# A nanobody against prefoldin subunit alpha

The starting design is a 119-residue nanobody (VHH) that sits against helices near both ends of prefoldin subunit alpha from Nanoarchaeota, and against the tails extending from them. Every structure here, and every judgment that a swap strengthens, weakens or preserves binding, is computed rather than measured.

Target sequence: MEIDYNSLLEEYNAIVNKISELKLIKKILNEFVSQEENFVNIGGMILAKVKILDDKKFLVNVGNRVFIEKNKEEIIKTIDKNIEQLEKKREELENLLRPNQ

Starting binder: QVQLVESGGGLVQAGGSLRLSCAASGSISSLRLWGWYRQAPGKQRELVAAILGNGRTEYADSVKGRFTISRDNAKNTVYLQMNSLKPGDTAVYYCNLFQISGGPAYLYWGQGTQVTVSS

The two are predicted to dock like this:
């Protein structure tokens, strides 16, 4: 018996959640513009009014709280590549459930 | 929400046969796997048989050649044909359904049906 349903459940849903997270980040990044008044959440139910100074360069956490500067296009390209890899893994798992292969 | 209801359990003499059924109701996806598990007194629940989306079946070594899992996709029902039953097959049998619906995956369990095999 080679199927572990709990492991499959965890793996599949982790992939789905990560794809959703990455798509949301990409959407927020594409909507982020300078020279407009914006509000930022500073804790729960409090919004602070801000002005975005730069919508072309961002600090990105690359692990262990190390931040490096990347432009918007580099970040989006990395996100798209990660989504593509995760979608491929998702499809491989879905093939176990498909009625006709 | 999916509900699974097992039936077909009972008391049977060693060497006999039983057929378990498990009907699913609710929001049933075409992307699904069925399984049968069993739990004997004082033991952990163990996987007995599985049928994949493409119809491939897998069995625990202890039941190979004696048990057959099958399904009727139109009725949202999975079956377990149990032949050459032994006292060691005495357990509560649970069906389960693993499905992908609306993005995420879900795992559902039935309430179980008792199978008792007398010597």
């Amino acid at each position: 018996m080679e199927i572990d349903y709990n492991s499959l459940l965890e793996e599949y849903n982790a992939i789905v959640n990560k794809i959703s997270e990455l798509k949301l980040i990409k959407k927020i990044l594409n909507e982020f513009v300078s020279q407009e008044e914006n509000f930022v959440n500073i804790g729960g139910m409090i919004l602070a009014k801000v002005k975005i100074l730069d919508d072309k360069k961002f600090l990105v956490n690359v692990g262990n709280r190390v931040f490096i500067e990347k432009n918007k296009e580099e970040i989006i390209k990395t996100i798209d590549k990660n989504i593509e890899q995760l979608e491929k893994k998702r499809e491989e798992l879905e093939n176990l459930l498909r009625p006709n292969q | 929400q999916v509900q699974l209801v097992e039936s077909g359990g009972g008391l049977v003499q060693a060497g006999g046969s039983l057929r378990l059924s498990c009907a699913a109701s609710g929001s049933i996806s075409s992307l699904r796997l069925w399984g049968w598990y069993r739990q004997a007194p004082g033991k952990q629940r163990e996987l007995v048989a599985a049928i994949l989306g493409n119809g491939r079946t897998e069995y625990a070594d202890s039941v190979k050649g004696r048990f057959t899992i099958s399904r009727d996709n139109a009725k949202n029902t999975v079956y377990l044909q149990m032949n050459s039953l032994k006292p060691g097959d005495t357990a509560v049998y649970y069906c389960n359904l693993f499905q992908i619906s609306g993005g995420p995956a879900y795992l559902y369990w039935g309430q179980g049906t008792q199978v008792t095999v007398s010597s």

Numbering runs sequentially along each chain and follows no antibody scheme. The binder's CDR1 rests on target Y5, L97 and R98. CDR2 touches target I3 and forms backbone hydrogen bonds with target L96 and R98. CDR3 lies along target Y5, L8, L9, Y12 and N13 and reaches across to target E94 and L97. Each variant is made from the baseline, the best design so far, and all swaps are in the binder.

## Along the helices and the C-terminal tail

The first variant combines L33V and A105L. Binder L33 in CDR1 rests against target Y5 and L97, while binder A105 in CDR3 touches target Y12 and hydrogen-bonds through its backbone to target N13. Once both swaps are in place, the binder is predicted to hold the target far more loosely. No reliable bound arrangement emerges. Valine may be too short or leucine too bulky, but their effects cannot be separated. The starting design remains the baseline.

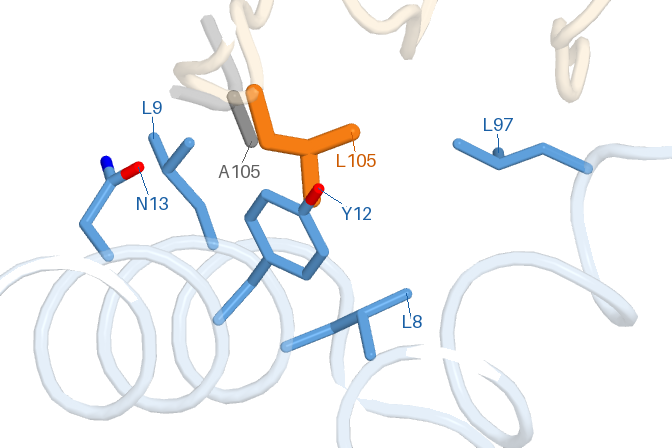
A105L, with the old side chain in gray, the new one in orange, and target L8, L9, Y12, N13 and L97 in blue. Only one of the repeated predictions is pictured each time, with dashes for its possible hydrogen bonds; only those that persist from model to model count as bonds in the text.

N54L changes a CDR2 asparagine whose backbone hydrogen-bonds to the backbone of target R98. The computed verdict is a large loss, and the swap is dropped. The variant cannot be placed on the target with confidence. Leucine could in principle make the same backbone bond, so the old contact does not explain the result.

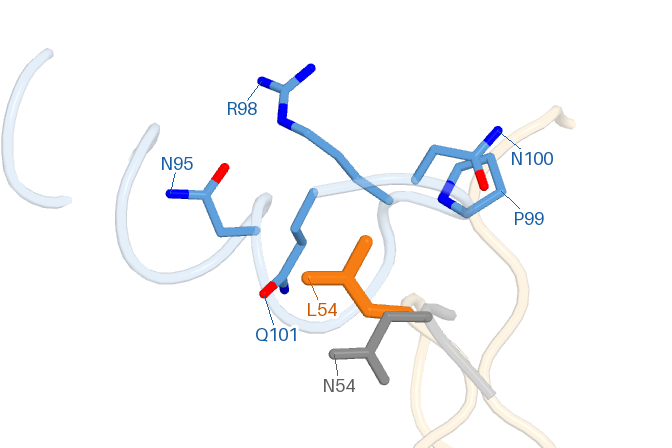
N54L, overlaid on the earlier design's pose, beside target N95, R98, P99, N100 and Q101.

P104R replaces a CDR3 proline that only grazes target Y12 and N13. The variant's predicted affinity rises above the baseline. Binder R104 hydrogen-bonds to target N17, probably because its long, flexible side chain carries donor groups to a polar stretch of helix that proline cannot engage. P104R is carried forward.

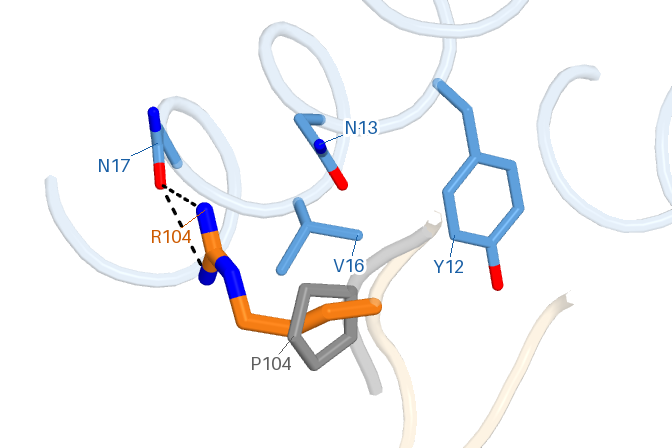
P104R next to target Y12, N13, V16 and N17.

L33K and F98Q are built together on this baseline, where binder L33 touches target L97 and binder F98 in CDR3 nestles among target Y5, L8, L9 and L97. The variant is modelled as by far the weaker binder, and neither swap is kept. It has no dependable pose. Burying a charge and an amide against this hydrophobic patch is likely costly, though the share of each is unknown.

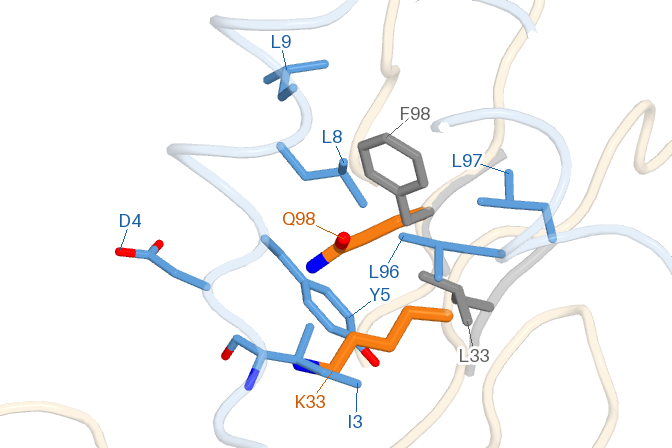
F98Q and L33K, overlaid on the earlier design's pose, with target I3, D4, Y5, L8, L9, L96 and L97.

F98L exchanges the same ring, with its contacts to target Y5, L8, L9 and L97, for a smaller hydrophobic side chain. Given this swap, predicted binding rises. Binder L98 keeps target Y5, L8 and L9 but lets go of target L97. Meanwhile, binder R32 gains a backbone-to-backbone hydrogen bond with target L97, binder L33 meets target Y5, and the backbone of binder G35 hydrogen-bonds to that tyrosine. The smaller side chain may let CDR1 settle closer. F98L joins P104R in the baseline.

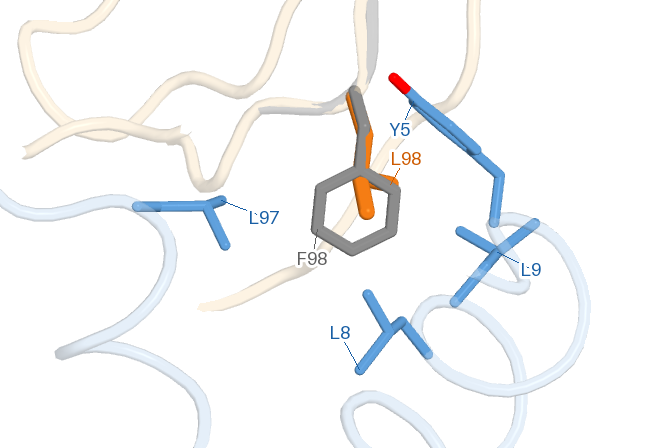
F98L among target Y5, L8, L9 and L97.

N54P puts proline where the binder's asparagine makes backbone hydrogen bonds to target R98 and N100. According to the prediction, this variant binds about as well as the baseline. Proline, which has no backbone NH, loses the bond to target R98 but keeps the one to target N100 and leans on target L96. Binder L52 also reaches target L96, and binder A50 reaches target Y5. The added packing may offset the lost bond. The baseline keeps N54.

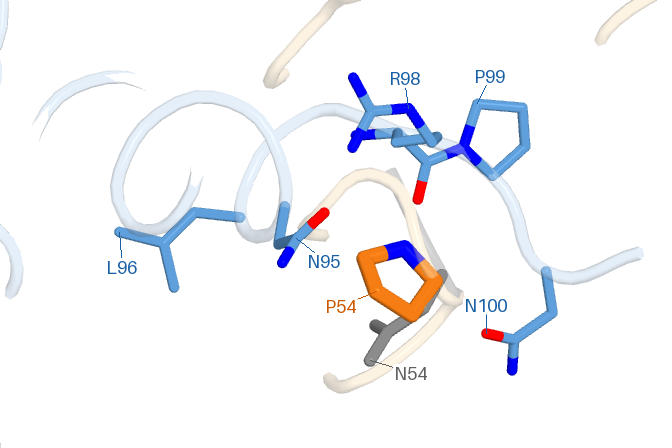
N54P beside target N95, L96, R98, P99 and N100.

## Around target L97, Y5 and Y12

L31I alters a CDR1 leucine lying against target L97 and R98. With isoleucine in place, the binder is expected to grip the target far more loosely, so the leucine stays. The variant has no trustworthy placement from which to read contacts. The two residues are equally large, which suggests that shape matters: isoleucine branches next to the backbone and may fit this loop poorly.

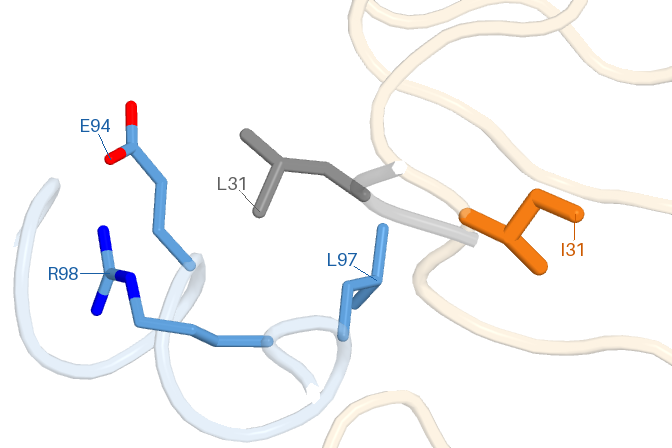
L31I, overlaid on the earlier design's pose, near target E94, L97 and R98.

N96F introduces a ring at the base of CDR3, where binder N96 touches target Y5. The predicted verdict is roughly neutral. Binder F96 still touches that tyrosine and binder A50 joins it, but target Y5 loses its hydrogen bonds to the backbone of binder W34 and G35, along with its contact with binder Y37. The ring seems to trade one way of holding the tyrosine for another. The baseline is unchanged.

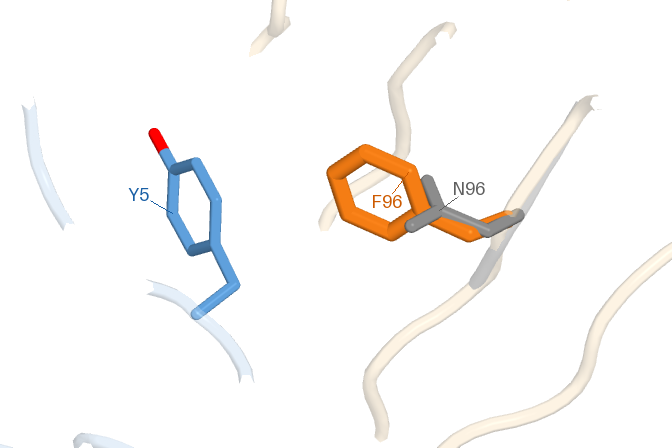
N96F beside target Y5.

R104E reverses the charge of the binder arginine that lies against target N13 and hydrogen-bonds to target N17. The variant's computed affinity sinks below the baseline. Binder E104 merely brushes target Y12 and N13, and the bond to target N17 is gone. Glutamate can hydrogen-bond to asparagine, so its shorter reach may matter as much as its charge. Arginine is retained.

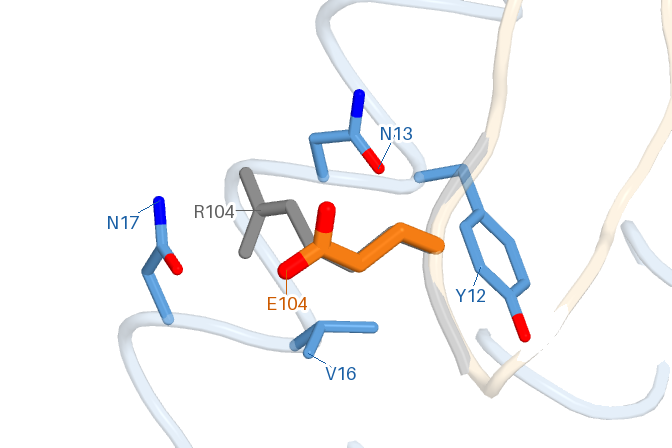
R104E with target Y12, N13, V16 and N17.

R104P and A105G change neighbors in CDR3. Binder R104 engages target N13 and N17, while binder A105 sits on target L9 and Y12 and bonds through its backbone to target N13. This variant is predicted to be much the weaker binder and is set aside. Binder P104 only skims the helix, and binder G105 keeps the backbone bond without the packing. Binder L98 shifts from target L8 and L9 to target L97, and binder A50 replaces binder Y37 against target Y5. Losing both the arginine's bond and the alanine's methyl group plausibly loosens CDR3 from the helix.

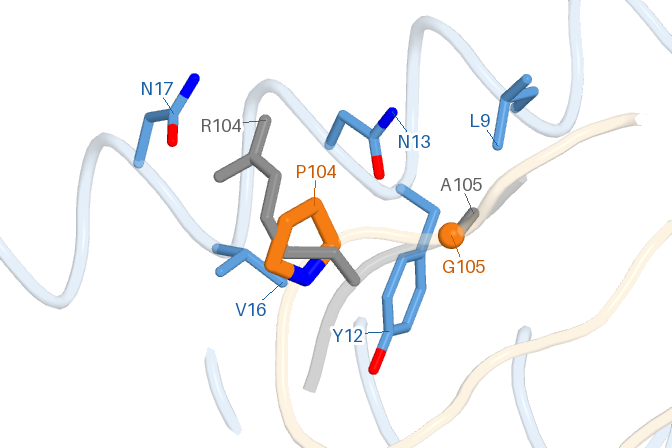
A105G and R104P along target L9, Y12, N13, V16 and N17.

L31Q places a polar amide where the binder's leucine meets target L97 and R98. Modelled binding drops with this swap, which is not kept. Binder Q31 makes only glancing contact with target E94, L97 and R98, and binder L33 loses its hold on target L97. Together with L31I, this suggests that the site needs both leucine's hydrophobicity and its shape.

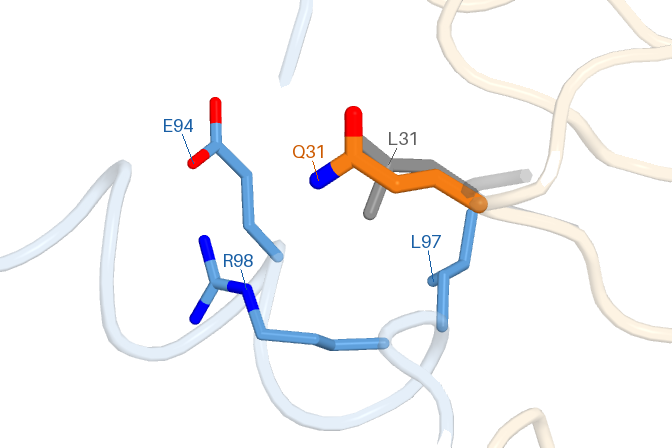
L31Q facing target E94, L97 and R98.

N96L replaces the binder asparagine beside target Y5 with a hydrophobic residue of similar size. The prediction has this variant binding far worse than the baseline, which stands. No convincing bound pose is found. Since phenylalanine is tolerated here, neither bulk nor lost polarity alone accounts for the result, and the contacts leave it unexplained.

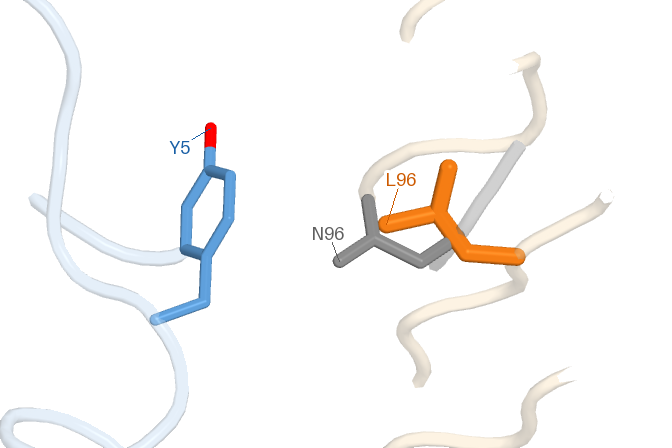
N96L next to target Y5.

R56S and A105G pair a CDR2 swap with one in CDR3. Binder R56 hardly reaches target M1, while binder A105 contacts target L9, Y12 and N13. With both swaps made, the binder is predicted to attach far more loosely, and neither is carried forward. Binder S56 has no lasting target contact, and binder G105 again keeps only its backbone bond to target N13. Lost methyl packing and glycine's flexibility are plausible causes, but no variant tests A105G alone.

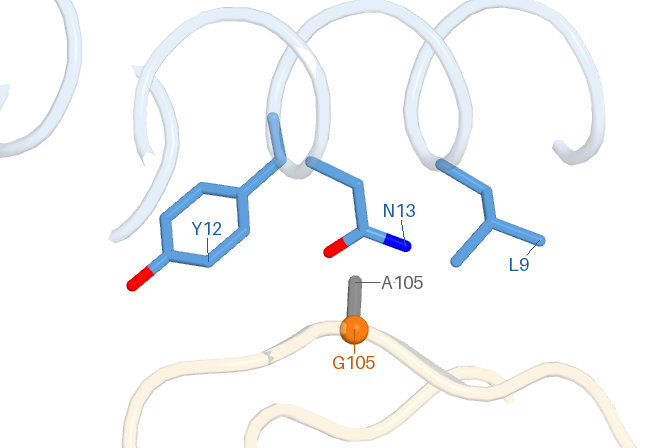
A105G against target L9, Y12 and N13.

## The two tails and the N-terminal helix

L52Y and N54P both lie in CDR2, where binder L52 touches target I3 and binder N54 makes backbone hydrogen bonds to target R98 and N100. The computed verdict is a gain. Binder Y52 spans target I3 and L96, while binder P54 sits only lightly against target N95, L96 and R98 through N100. Binder A50 now touches target I3, and binder E58 hydrogen-bonds to that residue's backbone. N54P alone is about neutral on the same baseline, so the tyrosine's bridging of the target's two ends probably supplies the gain, though it may depend on the proline. Both swaps enter the baseline.

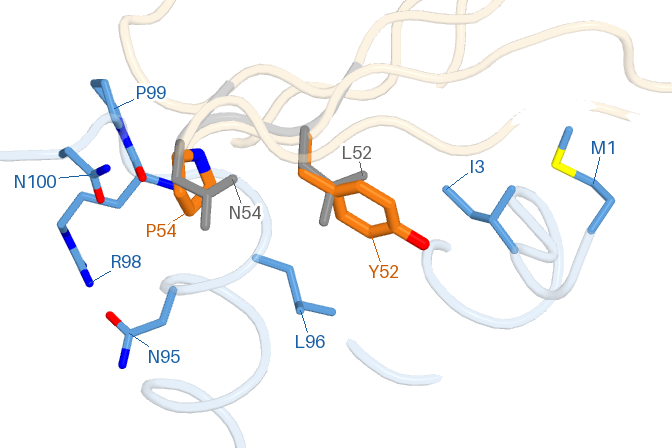
N54P and L52Y with target M1, I3, N95, L96, R98, P99 and N100.

L98F and R104P restore two starting residues. Binder L98 currently contacts target Y5, L8 and L9, and binder R104 bonds to target N17. The variant's expected affinity falls below the baseline. Binder F98 trades target Y5 for target L97, and binder P104 just grazes target Y12 and N13. Binder A50 also loses target I3, and binder A105 loses target L9. The result agrees with the earlier single swaps at these positions, and the baseline keeps leucine and arginine.

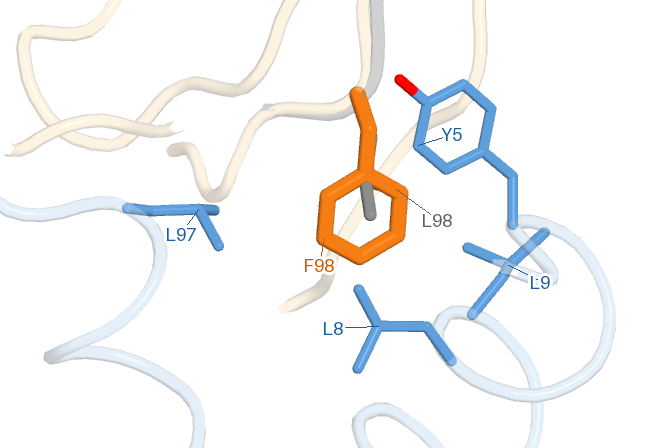
L98F among target Y5, L8, L9 and L97.

L107F enlarges a CDR3 leucine that rests on target Y5. Against the baseline, the variant is modelled as the weaker binder and is not adopted. Binder F107 touches target Y5, N6 and L9, and binder N96 gains a hydrogen bond to target Y5, while binder A50 loses target I3. The ring may nudge the binder out of position, but the contacts do not clearly explain the loss.

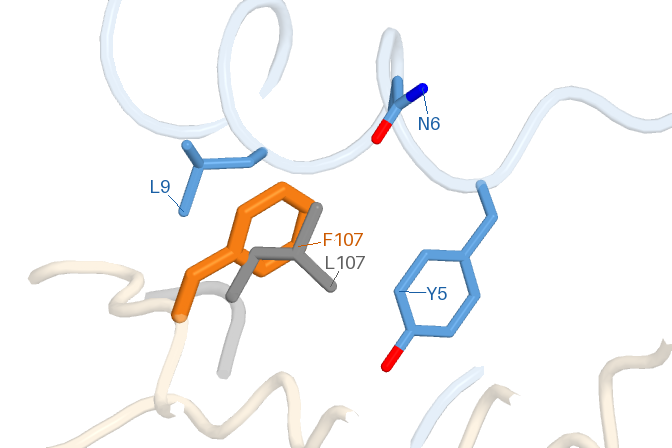
L107F beside target Y5, N6 and L9.

## The whole interface

The best design overall carries L52Y, N54P, F98L and P104R. It is predicted to bind far better than the start, and its interface is modelled with confidence.

Final binder: QVQLVESGGGLVQAGGSLRLSCAASGSISSLRLWGWYRQAPGKQRELVAAIYGPGRTEYADSVKGRFTISRDNAKNTVYLQMNSLKPGDTAVYYCNLLQISGGRAYLYWGQGTQVTVSS

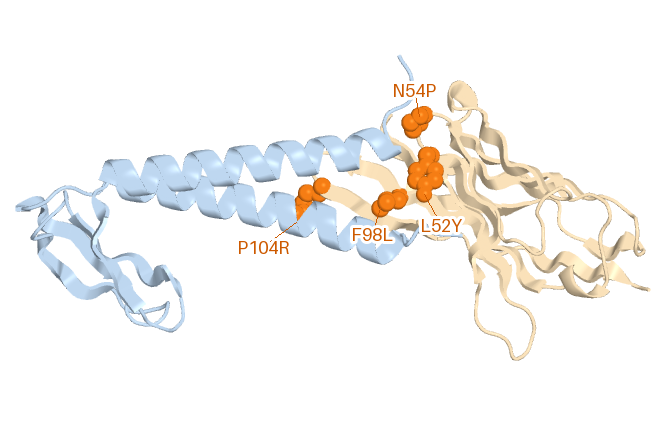
The final complex, with the target in pale blue, the binder in pale orange, and the side chains that differ from the start as orange spheres.

The predictions favor a binder that covers the hydrophobic patch formed by target I3, Y5, L8, L9, L96 and L97 with closely fitting side chains. Target Y5 is the hub, surrounded by binder L33, Y37, L47, N96, L98 and L107 and hydrogen-bonded to the backbone of binder W34 and G35. Leucine is preferred over phenylalanine at binder positions 98 and 107, and over isoleucine or glutamine at position 31.

At the edges, the predictions favor a long hydrogen-bond donor, arginine, at binder position 104 to reach target N17. They also favor tyrosine at binder position 52, tested alongside proline at 54, to span target I3 and L96. Binder L33 and the small A105 look worth keeping, although that evidence comes only from paired swaps.

The predictions argue against leucine at binder positions 54 and 96, glutamate or proline at 104, and polar replacements for the hydrophobic residues facing the patch. They reward fit over bulk, since a larger side chain can touch more of this target and still lower predicted binding.